User: How does this antibody Fv sit on its target, an acyl carrier protein from Flavobacteriaceae?

Target sequence: MEESIIKHIEQELANEEIEDGLELTDDLLGSGILDSLGMMKLISFIEEAYSIQVAPEEMVIENFMTVESICKYINSKV

Starting design: VH: QVQLVESGPGRVKPSQTLSLTCTVSGDSISNEEYLWNWIRQPAGKELEWIGRILQIELTSYNPSLKSRVTISVDRSKNEFSLTLNSVTAADTAVYFCGRERDYRGFDYWGQGTLVTVSS VL: AIQMTQSPSTLSASVGDRVTITCRASQDIKDRLAWYQQKPGKAPKLLIYDADTLQSGVPTRFSGSGSGTEFTLTISSLQPDDFASYYCQQIGLYSTFGRGTKVEIK

This is the structural model for those sequences.
């Protein structure tokens, strides 16, 4: 799960090349790895890849701020 | 030219809910480039960031206010709104809305609206 | 939460003076810092973003510097229009403003 999400971010979404690889605890928006569009695309990718729907009350940054947070969120839904 | 205008009641009773709306003109709140923010400033005091919302309705709230705050979007009216529950006199402030481009500060602000919490 | 320590709280200066205002972050915020000017009864106005990038339409006498935890706003030659309050802002997952610096006429 983590590796798949990291690969997708690095290959398809990141604004710039990530030199030392993406860490599970990197702040995706706050660091500038993703912009607002990139985060929107990431959430869409997650919904499709893992067959989940993000409920309106779950659309909070704490669920999507890091790869670690995203994986915990996905696991709570599957 | 982008313009933001706050609207809502100027006075709210303690324990009630404060509700404000920011009307955006000259830009779309559905523009993926921007985040939409609420900020407040008590008289003679510091600016306090309340929270932000992206066009996909992803929210980020000040942890000290998180349990009482909701920010939402009405795309059909090109507006975004603030709800602050269970207000006290400490919530008396000028409330501003602001536009943000991906962590680059707020380049457009409303002129602010004073909300007084009193009996 | 990240704390922003802004100094000085008040500064007295004359037209033509070089003015320096400092913000210190409680942890590394890279270049995610903005500076604002605010006049009484008005909304803040963005001056600097990304620590050192001048916002469009802001006079070149304003400049920003720093990265990591120490940041500086400089006004190279103070003008009458520059007597105001100034705020730094850390910008990330959450956001924090400094407590402000009031620049007053000497």
């Amino acid at each position: 799960m983590e590796e798949s999400i990291i690969k997708h971010i690095e290959q398809e979404l990141a604004n710039e090349e990530i030199e030392d690889g993406l860490e599970l605890t990197d702040d995706l928006l706050g660091s500038g790895i993703l912009d607002s569009l990139g985060m929107m695309k990431l959430i869409s990718f997650i919904e499709e890849a893992y067959s989940i729907q993000v409920a309106p009350e779950e659309m909070v940054i704490e669920n999507f701020m890091t790869v670690e947070s995203i994986c915990k969120y996905i696991n709570s839904k599957v | 030219q982008v313009q933001l205008v706050e609207s809502g009641p100027g006075r709210v009773k303690p324990s009630q809910t404060l509700s404000l709306t920011c009307t955006v003109s000259g830009d779309s709140i559905s523009n993926e480039e921007y985040l939409w923010n609420w900020i407040r400033q008590p008289a003679g005091k510091e600016l306090e960031w309340i929270g932000r919302i992206l066009q996909i309705e992803l929210t980020s709230y000040n942890p000290s206010l998180k349990s009482r705050v909701t920010i939402s979007v009405d795309r059909s009216k090109n507006e975004f709104s603030l709800t602050l529950n269970s207000v006290t006199a400490a919530d008396t402030a000028v409330y501003f809305c602001g536009r943000e481009r991906d962590y680059r500060g707020f380049d457009y602000w409303g002129q602010g609206t004073l909300v007084t919490v009193s009996s | 939460a990240i704390q922003m320590t802004q100094s000085p709280s008040t500064l007295s200066a004359s037209v033509g003076d070089r003015v320096t205002i400092t913000c210190r972050a409680s942890q590394d915020i890279k270049d995610r810092l903005a500076w604002y000017q605010q006049k009484p009864g008005k909304a803040p106005k963005l001056l600097i973003y990304d620590a050192d990038t001048l916002q469009s339409g802001v006079p070149t006498r304003f400049s920003g510097s720093g990265s990591g935890t120490e940041f500086t706003l400089t006004i190279s030659s103070l003008q009458p229009d520059d007597f105001a309050s100034y705020y730094c802002q850390q910008i990330g997952l959450y956001s924090t403003f400094g407590r402000g610096t009031k620049v007053e006429i000497k």

Model: Heavy CDR-H2 lies along a target loop. Heavy Thr59 forms backbone hydrogen bonds with target Met59 and Ile61, while heavy Leu58 nestles among those residues, Val60 and Phe64. Heavy CDR-H3 reaches target Leu29 and Ser36, and light CDR-L3 meets the target helix bearing Ile61, Glu62 and Met65.

Numbering runs sequentially along each chain. None of these designs has been made or assayed, so every structure and outcome is a prediction.

User: What does swapping heavy glutamate 33 to phenylalanine do?

Model: Predicted affinity is about the same. Neither side chain makes steady contact with the target from this CDR-H1 position, so the ring probably has nothing to bury itself against. The starting design remains the reference, meaning the best design so far, on which each step builds.

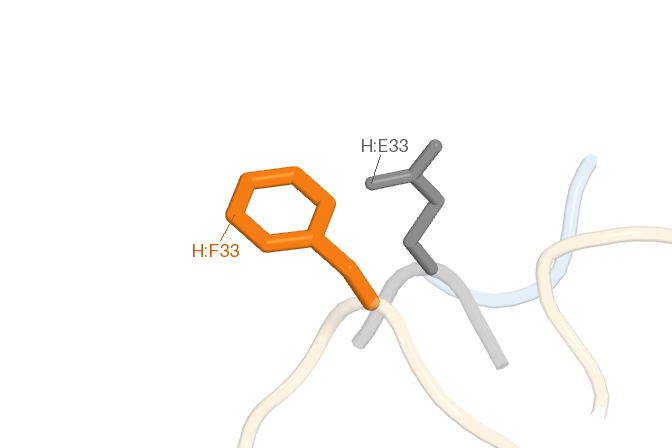
Heavy glutamate 33 to phenylalanine, with the old side chain gray and the new one orange; target residues, blue in close-ups, are too distant to appear. Dashes in these pictures mark polar contacts in a single prediction; the text goes by what most predictions agree on, which may be fewer bonds.

User: And light leucine 93 to phenylalanine?

Model: The calculation has no real preference, so leucine stays. This CDR-L3 residue rests against target Ile61 and Met65. Phenylalanine keeps those contacts and also reaches target Glu62, but extra nonpolar surface beside a charged residue seems to add little.

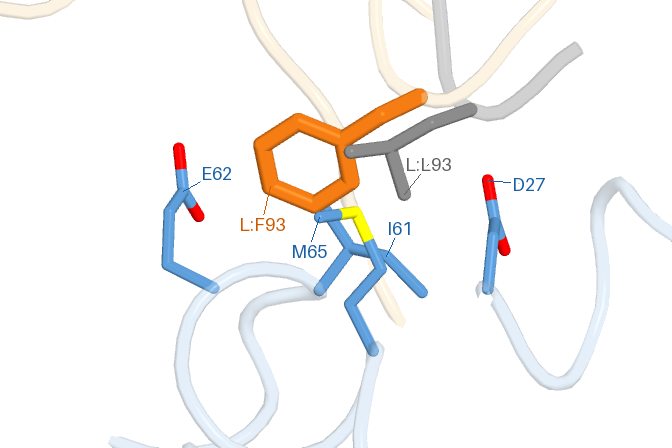
Light leucine 93 to phenylalanine, with target Asp27, Ile61, Glu62 and Met65.

User: What about heavy leucine 58 to proline?

Model: It is predicted to bind worse and is dropped. Leucine fits the hydrophobic patch of target Met59, Val60, Ile61 and Phe64. The proline variant cannot be placed reliably, so its contacts are unknown. Proline has less reach and restricts the backbone, which could disturb both that fit and the neighboring hydrogen bonds.

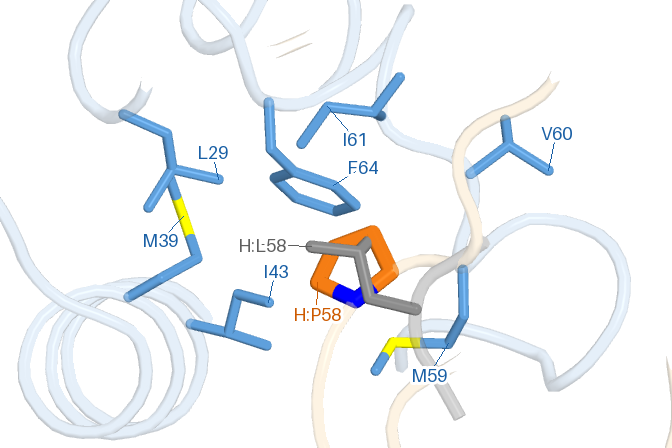
Heavy leucine 58 to proline, with target residues including Met59, Val60, Ile61 and Phe64.

User: Suppose one step takes heavy aspartate 102 to glutamate and heavy tyrosine 103 to phenylalanine.

Model: Predicted affinity is higher, and both CDR-H3 swaps enter the reference. Heavy Asp102 hydrogen-bonds to target Ser36 but sits near the like charge of target Asp35. The longer glutamate lies against Asp35, keeps the Ser36 bond and adds one to that serine's backbone. Heavy residue 103 covers target Leu29 with or without its hydroxyl.

Nearby, heavy Gln55 gains contact with target Ser36 and Met40, and light Leu93 with target Leu29, while heavy Leu54 leaves target Ser36 and heavy Ile56 leaves target Met59. Glutamate's reach may place its charge more comfortably, but neither swap can be credited alone.

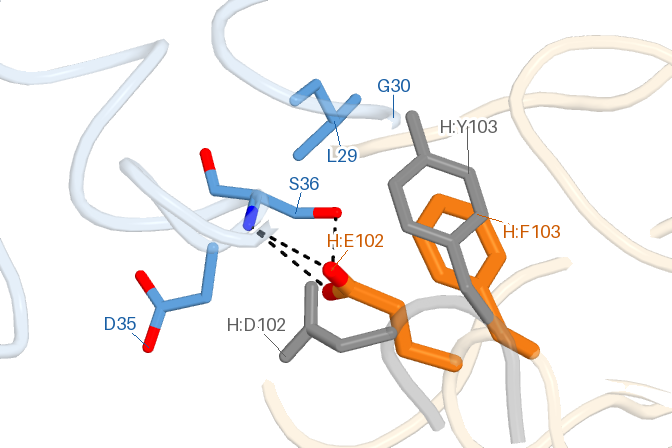
Heavy aspartate 102 to glutamate and tyrosine 103 to phenylalanine, with target Leu29, Gly30, Asp35 and Ser36.

User: How about heavy leucine 54 to isoleucine together with light tyrosine 94 to leucine?

Model: The calculation disfavors the pair, and neither is kept. In the reference, heavy Leu54 in CDR-H2 touches target Leu29 and Ile61, whereas isoleucine meets target Ser36. Light Tyr94 in CDR-L3 lies against target Ile61 and Glu62 and hydrogen-bonds to the latter, while leucine there holds no lasting contact. Light Leu93 picks up target Gly30. Losing the ring is a plausible cost, though either swap could be responsible.

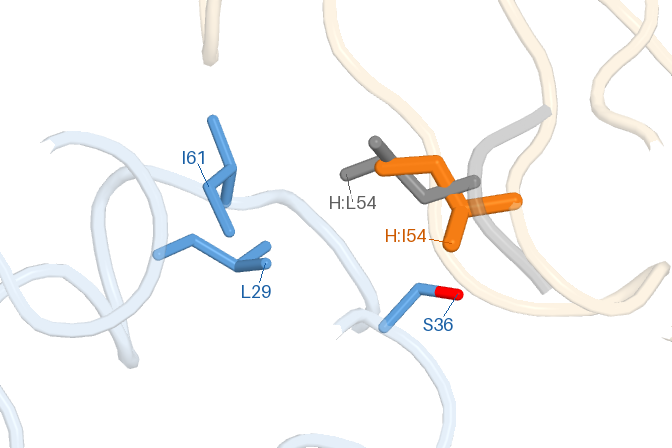
Heavy leucine 54 to isoleucine, with target Leu29, Ser36 and Ile61.

User: What happens with light leucine 93 to threonine?

Model: This design is predicted to bind better and becomes the reference. Threonine gives up leucine's contact with target Leu29 but retains Ile61 and Met65, and it hydrogen-bonds to target Asp27 and the Gly30 backbone. Light Lys30 also gains a bond to the target Ser31 backbone, and light Tyr94 reaches target Met65.

This spot borders both polar and nonpolar surface. Threonine's hydroxyl and methyl probably serve both, which the side chains of leucine and phenylalanine cannot do.

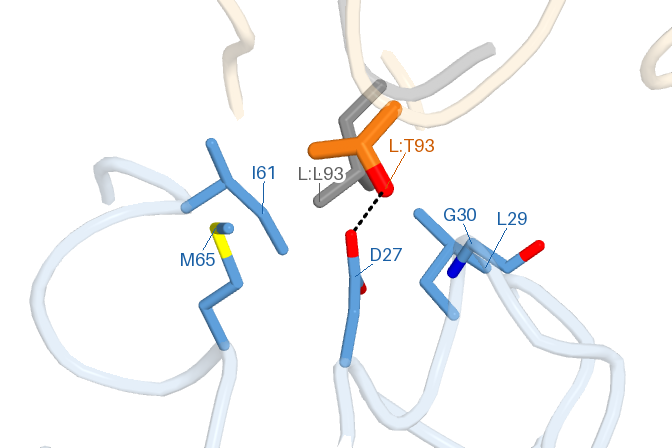
Light leucine 93 to threonine, with target Asp27, Leu29, Gly30, Ile61 and Met65.

User: And heavy threonine 59 to valine?

Model: The calculation favors it, so valine is carried forward. The backbone pairing with target Met59 and Ile61 survives. Threonine's additional hydrogen bond to the target Met59 backbone goes, and valine leans on target Val60 instead. Heavy Glu32 and Gln55 also gain contact with target Leu37. Valine has nearly threonine's shape, with a methyl replacing the hydroxyl, which suggests that nonpolar character is worth more here than that bond.

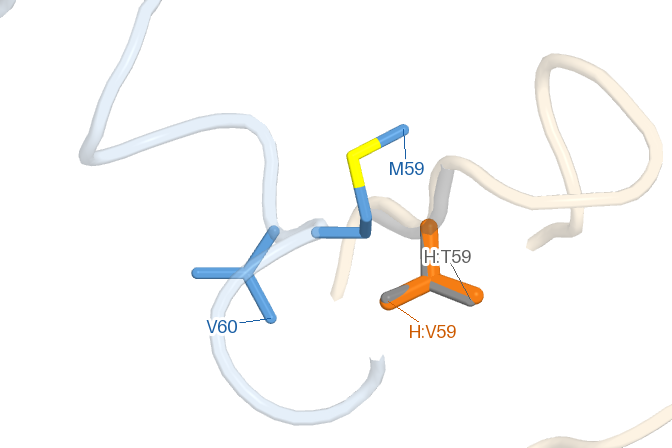
Heavy threonine 59 to valine, with target Met59 and Val60.

User: What does heavy leucine 58 to methionine give?

Model: Predicted affinity is far lower, and the reference stands. Leucine now sits among target Met40, Ile43, Met59, Val60 and Ile61. Methionine trades Met40 and Ile43 for target Met39 and Phe64. Around it, heavy Ile56 gains target Met40 and Met59, but heavy Glu32 loses target Leu37, and heavy Leu54 loses target Leu29 and Ile61. Taken with the proline result, this suggests that the patch needs leucine's branched shape as well as its hydrophobicity.

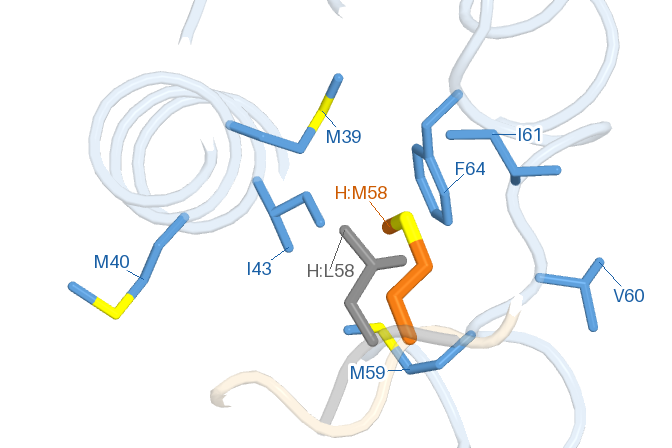
Heavy leucine 58 to methionine, with target Met39, Met40, Ile43, Met59, Val60, Ile61 and Phe64.

User: How does light tyrosine 94 to phenylalanine fare?

Model: It is predicted to bind about equally well, and tyrosine is retained. Phenylalanine loses the hydrogen bond to target Glu62 yet still covers target Ile61, Glu62 and Met65. The hydroxyl therefore looks dispensable. The ring may matter more, although the earlier leucine swap does not isolate that effect.

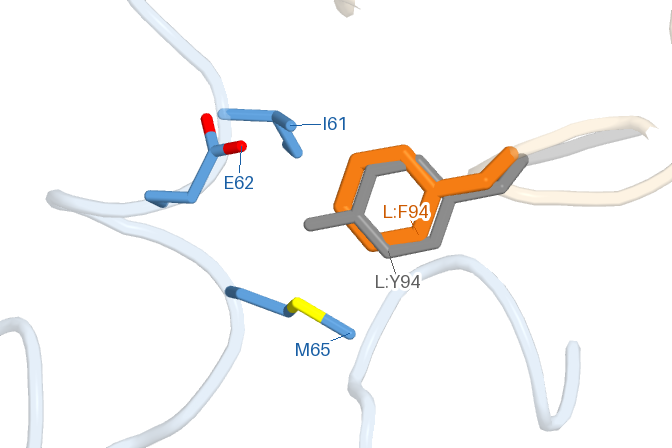
Light tyrosine 94 to phenylalanine, with target Ile61, Glu62 and Met65.

User: What about heavy serine 60 to glutamate?

Model: The calculation strongly disfavors it, so serine stays. Both side chains touch target Ile61 from CDR-H2, but the surroundings shift. Heavy Leu54 moves from target Leu29 and Ile61 to Ser36, heavy Glu32 loses target Leu37, and heavy Leu58 gains target Phe64. A larger, charged group beside a hydrophobic residue probably crowds the interface or sheds water without a compensating partner.

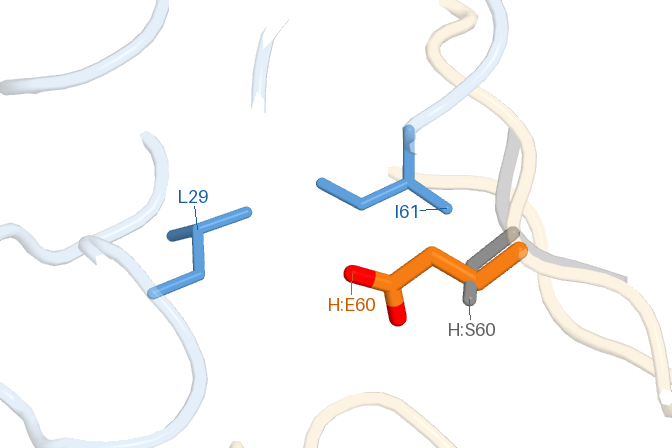
Heavy serine 60 to glutamate, with target Leu29 and Ile61.

User: And heavy leucine 54 to proline?

Model: That variant is predicted to bind far worse and is set aside. Leucine contacts target Leu29 and Ile61, whereas proline only grazes target Ser36. Neighboring heavy Gln55 loses its hydrogen bond to Ser36 and its contact with target Ser36 and Leu37. Heavy Ile56 gains target Met40, and heavy Leu58 gains target Met39 and Phe64. Changes spread so widely suggest that proline reshapes CDR-H2.

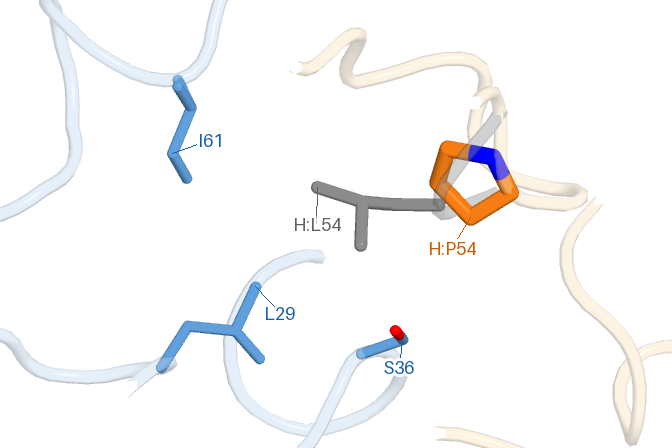
Heavy leucine 54 to proline, with target Leu29, Ser36 and Ile61.

User: What comes of heavy glutamate 57 to arginine?

Model: Predicted affinity is higher, making this the new reference. Glutamate at this CDR-H2 position only brushes target Met40 and Met59, while arginine settles against both. Heavy Leu54 shifts from target Leu29 and Ile61 to Ser36, and heavy Lys66 in the framework loses contact with target Glu62.

Arginine's long side chain plausibly suits the methionines, and its positive charge may suit this acidic target. The Leu54 shift also accompanies the heavy Glu60 variant, so that movement alone seems not to decide an outcome.

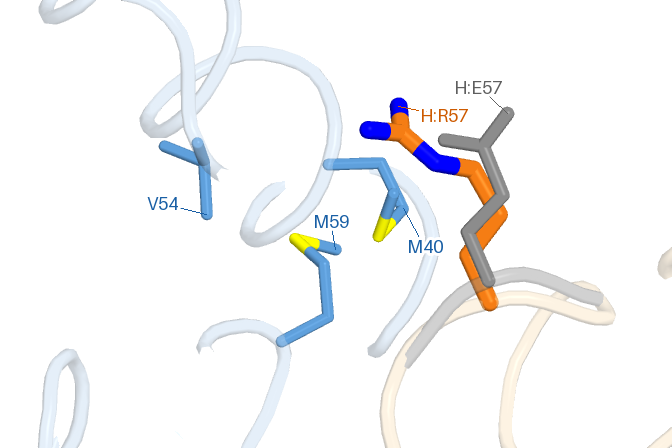
Heavy glutamate 57 to arginine, with target Met40, Val54 and Met59.

User: How about heavy valine 59 to methionine?

Model: The calculation rates the two about level, and valine remains. Methionine preserves the backbone bonds to target Met59 and Ile61 but loses the contact with target Val60. Heavy Arg57 gains a salt bridge to target Glu47, and heavy Lys66 touches target Glu62 again. These changes may offset one another, or each may matter little.

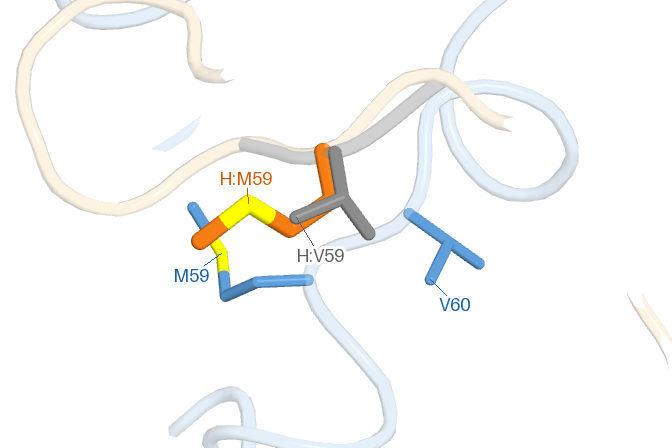
Heavy valine 59 to methionine, with target Met59 and Val60.

User: What does light arginine 32 to lysine do?

Model: Predicted affinity hardly moves, so the reference keeps arginine. From CDR-L1, arginine hydrogen-bonds to the backbone of target Leu29 and Gly30, while lysine finds no stable partner. The contacts do not explain why that loss is tolerated, though the positive charge is conserved.

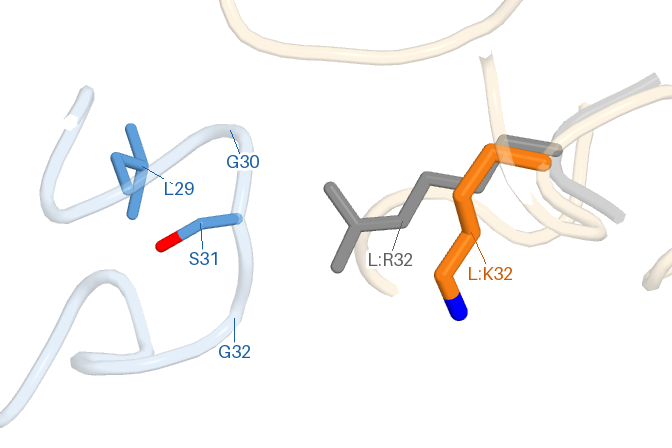
Light arginine 32 to lysine, with target Leu29, Gly30, Ser31 and Gly32.

User: And heavy valine 59 to tyrosine?

Model: It is predicted to bind worse, leaving valine in place. The backbone bonds to target Met59 and Ile61 persist, the target Val60 contact disappears, and heavy Lys66 regains target Glu62. Methionine loses Val60 too without a net penalty, so that loss alone is not an explanation. Tyrosine's rigid bulk or its hydroxyl may be harder to accommodate.

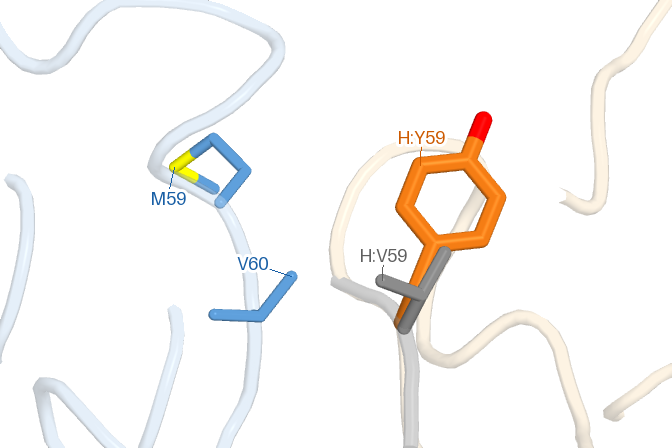
Heavy valine 59 to tyrosine, with target Met59 and Val60.

User: Which design comes out best overall?

Model: The current reference, which is predicted to bind far better than the start and has a confidently modelled interface. Its heavy swaps are glutamate 57 to arginine, threonine 59 to valine, aspartate 102 to glutamate and tyrosine 103 to phenylalanine, and its light swap is leucine 93 to threonine.

Final design: VH: QVQLVESGPGRVKPSQTLSLTCTVSGDSISNEEYLWNWIRQPAGKELEWIGRILQIRLVSYNPSLKSRVTISVDRSKNEFSLTLNSVTAADTAVYFCGREREFRGFDYWGQGTLVTVSS VL: AIQMTQSPSTLSASVGDRVTITCRASQDIKDRLAWYQQKPGKAPKLLIYDADTLQSGVPTRFSGSGSGTEFTLTISSLQPDDFASYYCQQIGTYSTFGRGTKVEIK

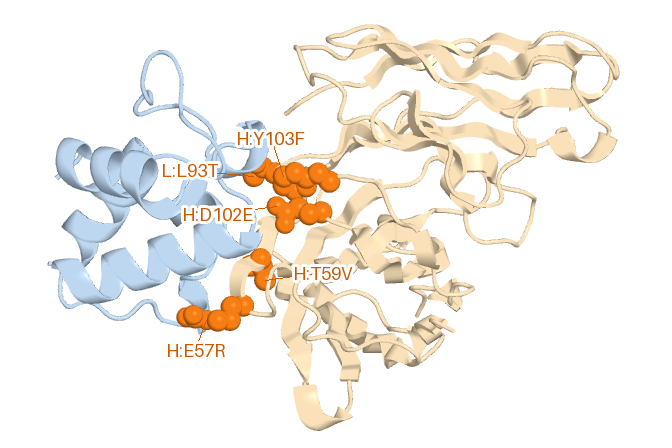
The whole final complex, with the target pale blue, the binder pale orange and the side chains that differ from the start as orange spheres.

User: So what does this target want from a binder?

Model: The predictions favor a heavy CDR-H2 that pairs its backbone with target Met59 and Ile61 and fits the surrounding hydrophobic surface closely. In the heavy chain, that means leucine at 58, a nonpolar valine or methionine at 59, a small serine at 60, and arginine at 57 to lie along the target's methionines.

Around that core, they favor hydrogen bonds beside nonpolar contacts. Heavy Glu102 and Phe103, supported only as a pair, meet target Ser36 and Leu29 respectively, and heavy Gln55 also bonds to Ser36. Light Thr93 reaches target Asp27 and Gly30 while touching Ile61 and Met65. Either tyrosine or phenylalanine serves at light 94, and either arginine or lysine at light 32.

The calculations argue against proline at heavy 54 or 58, methionine at heavy 58, tyrosine at heavy 59 and glutamate at heavy 60, all within the closely fitted CDR-H2.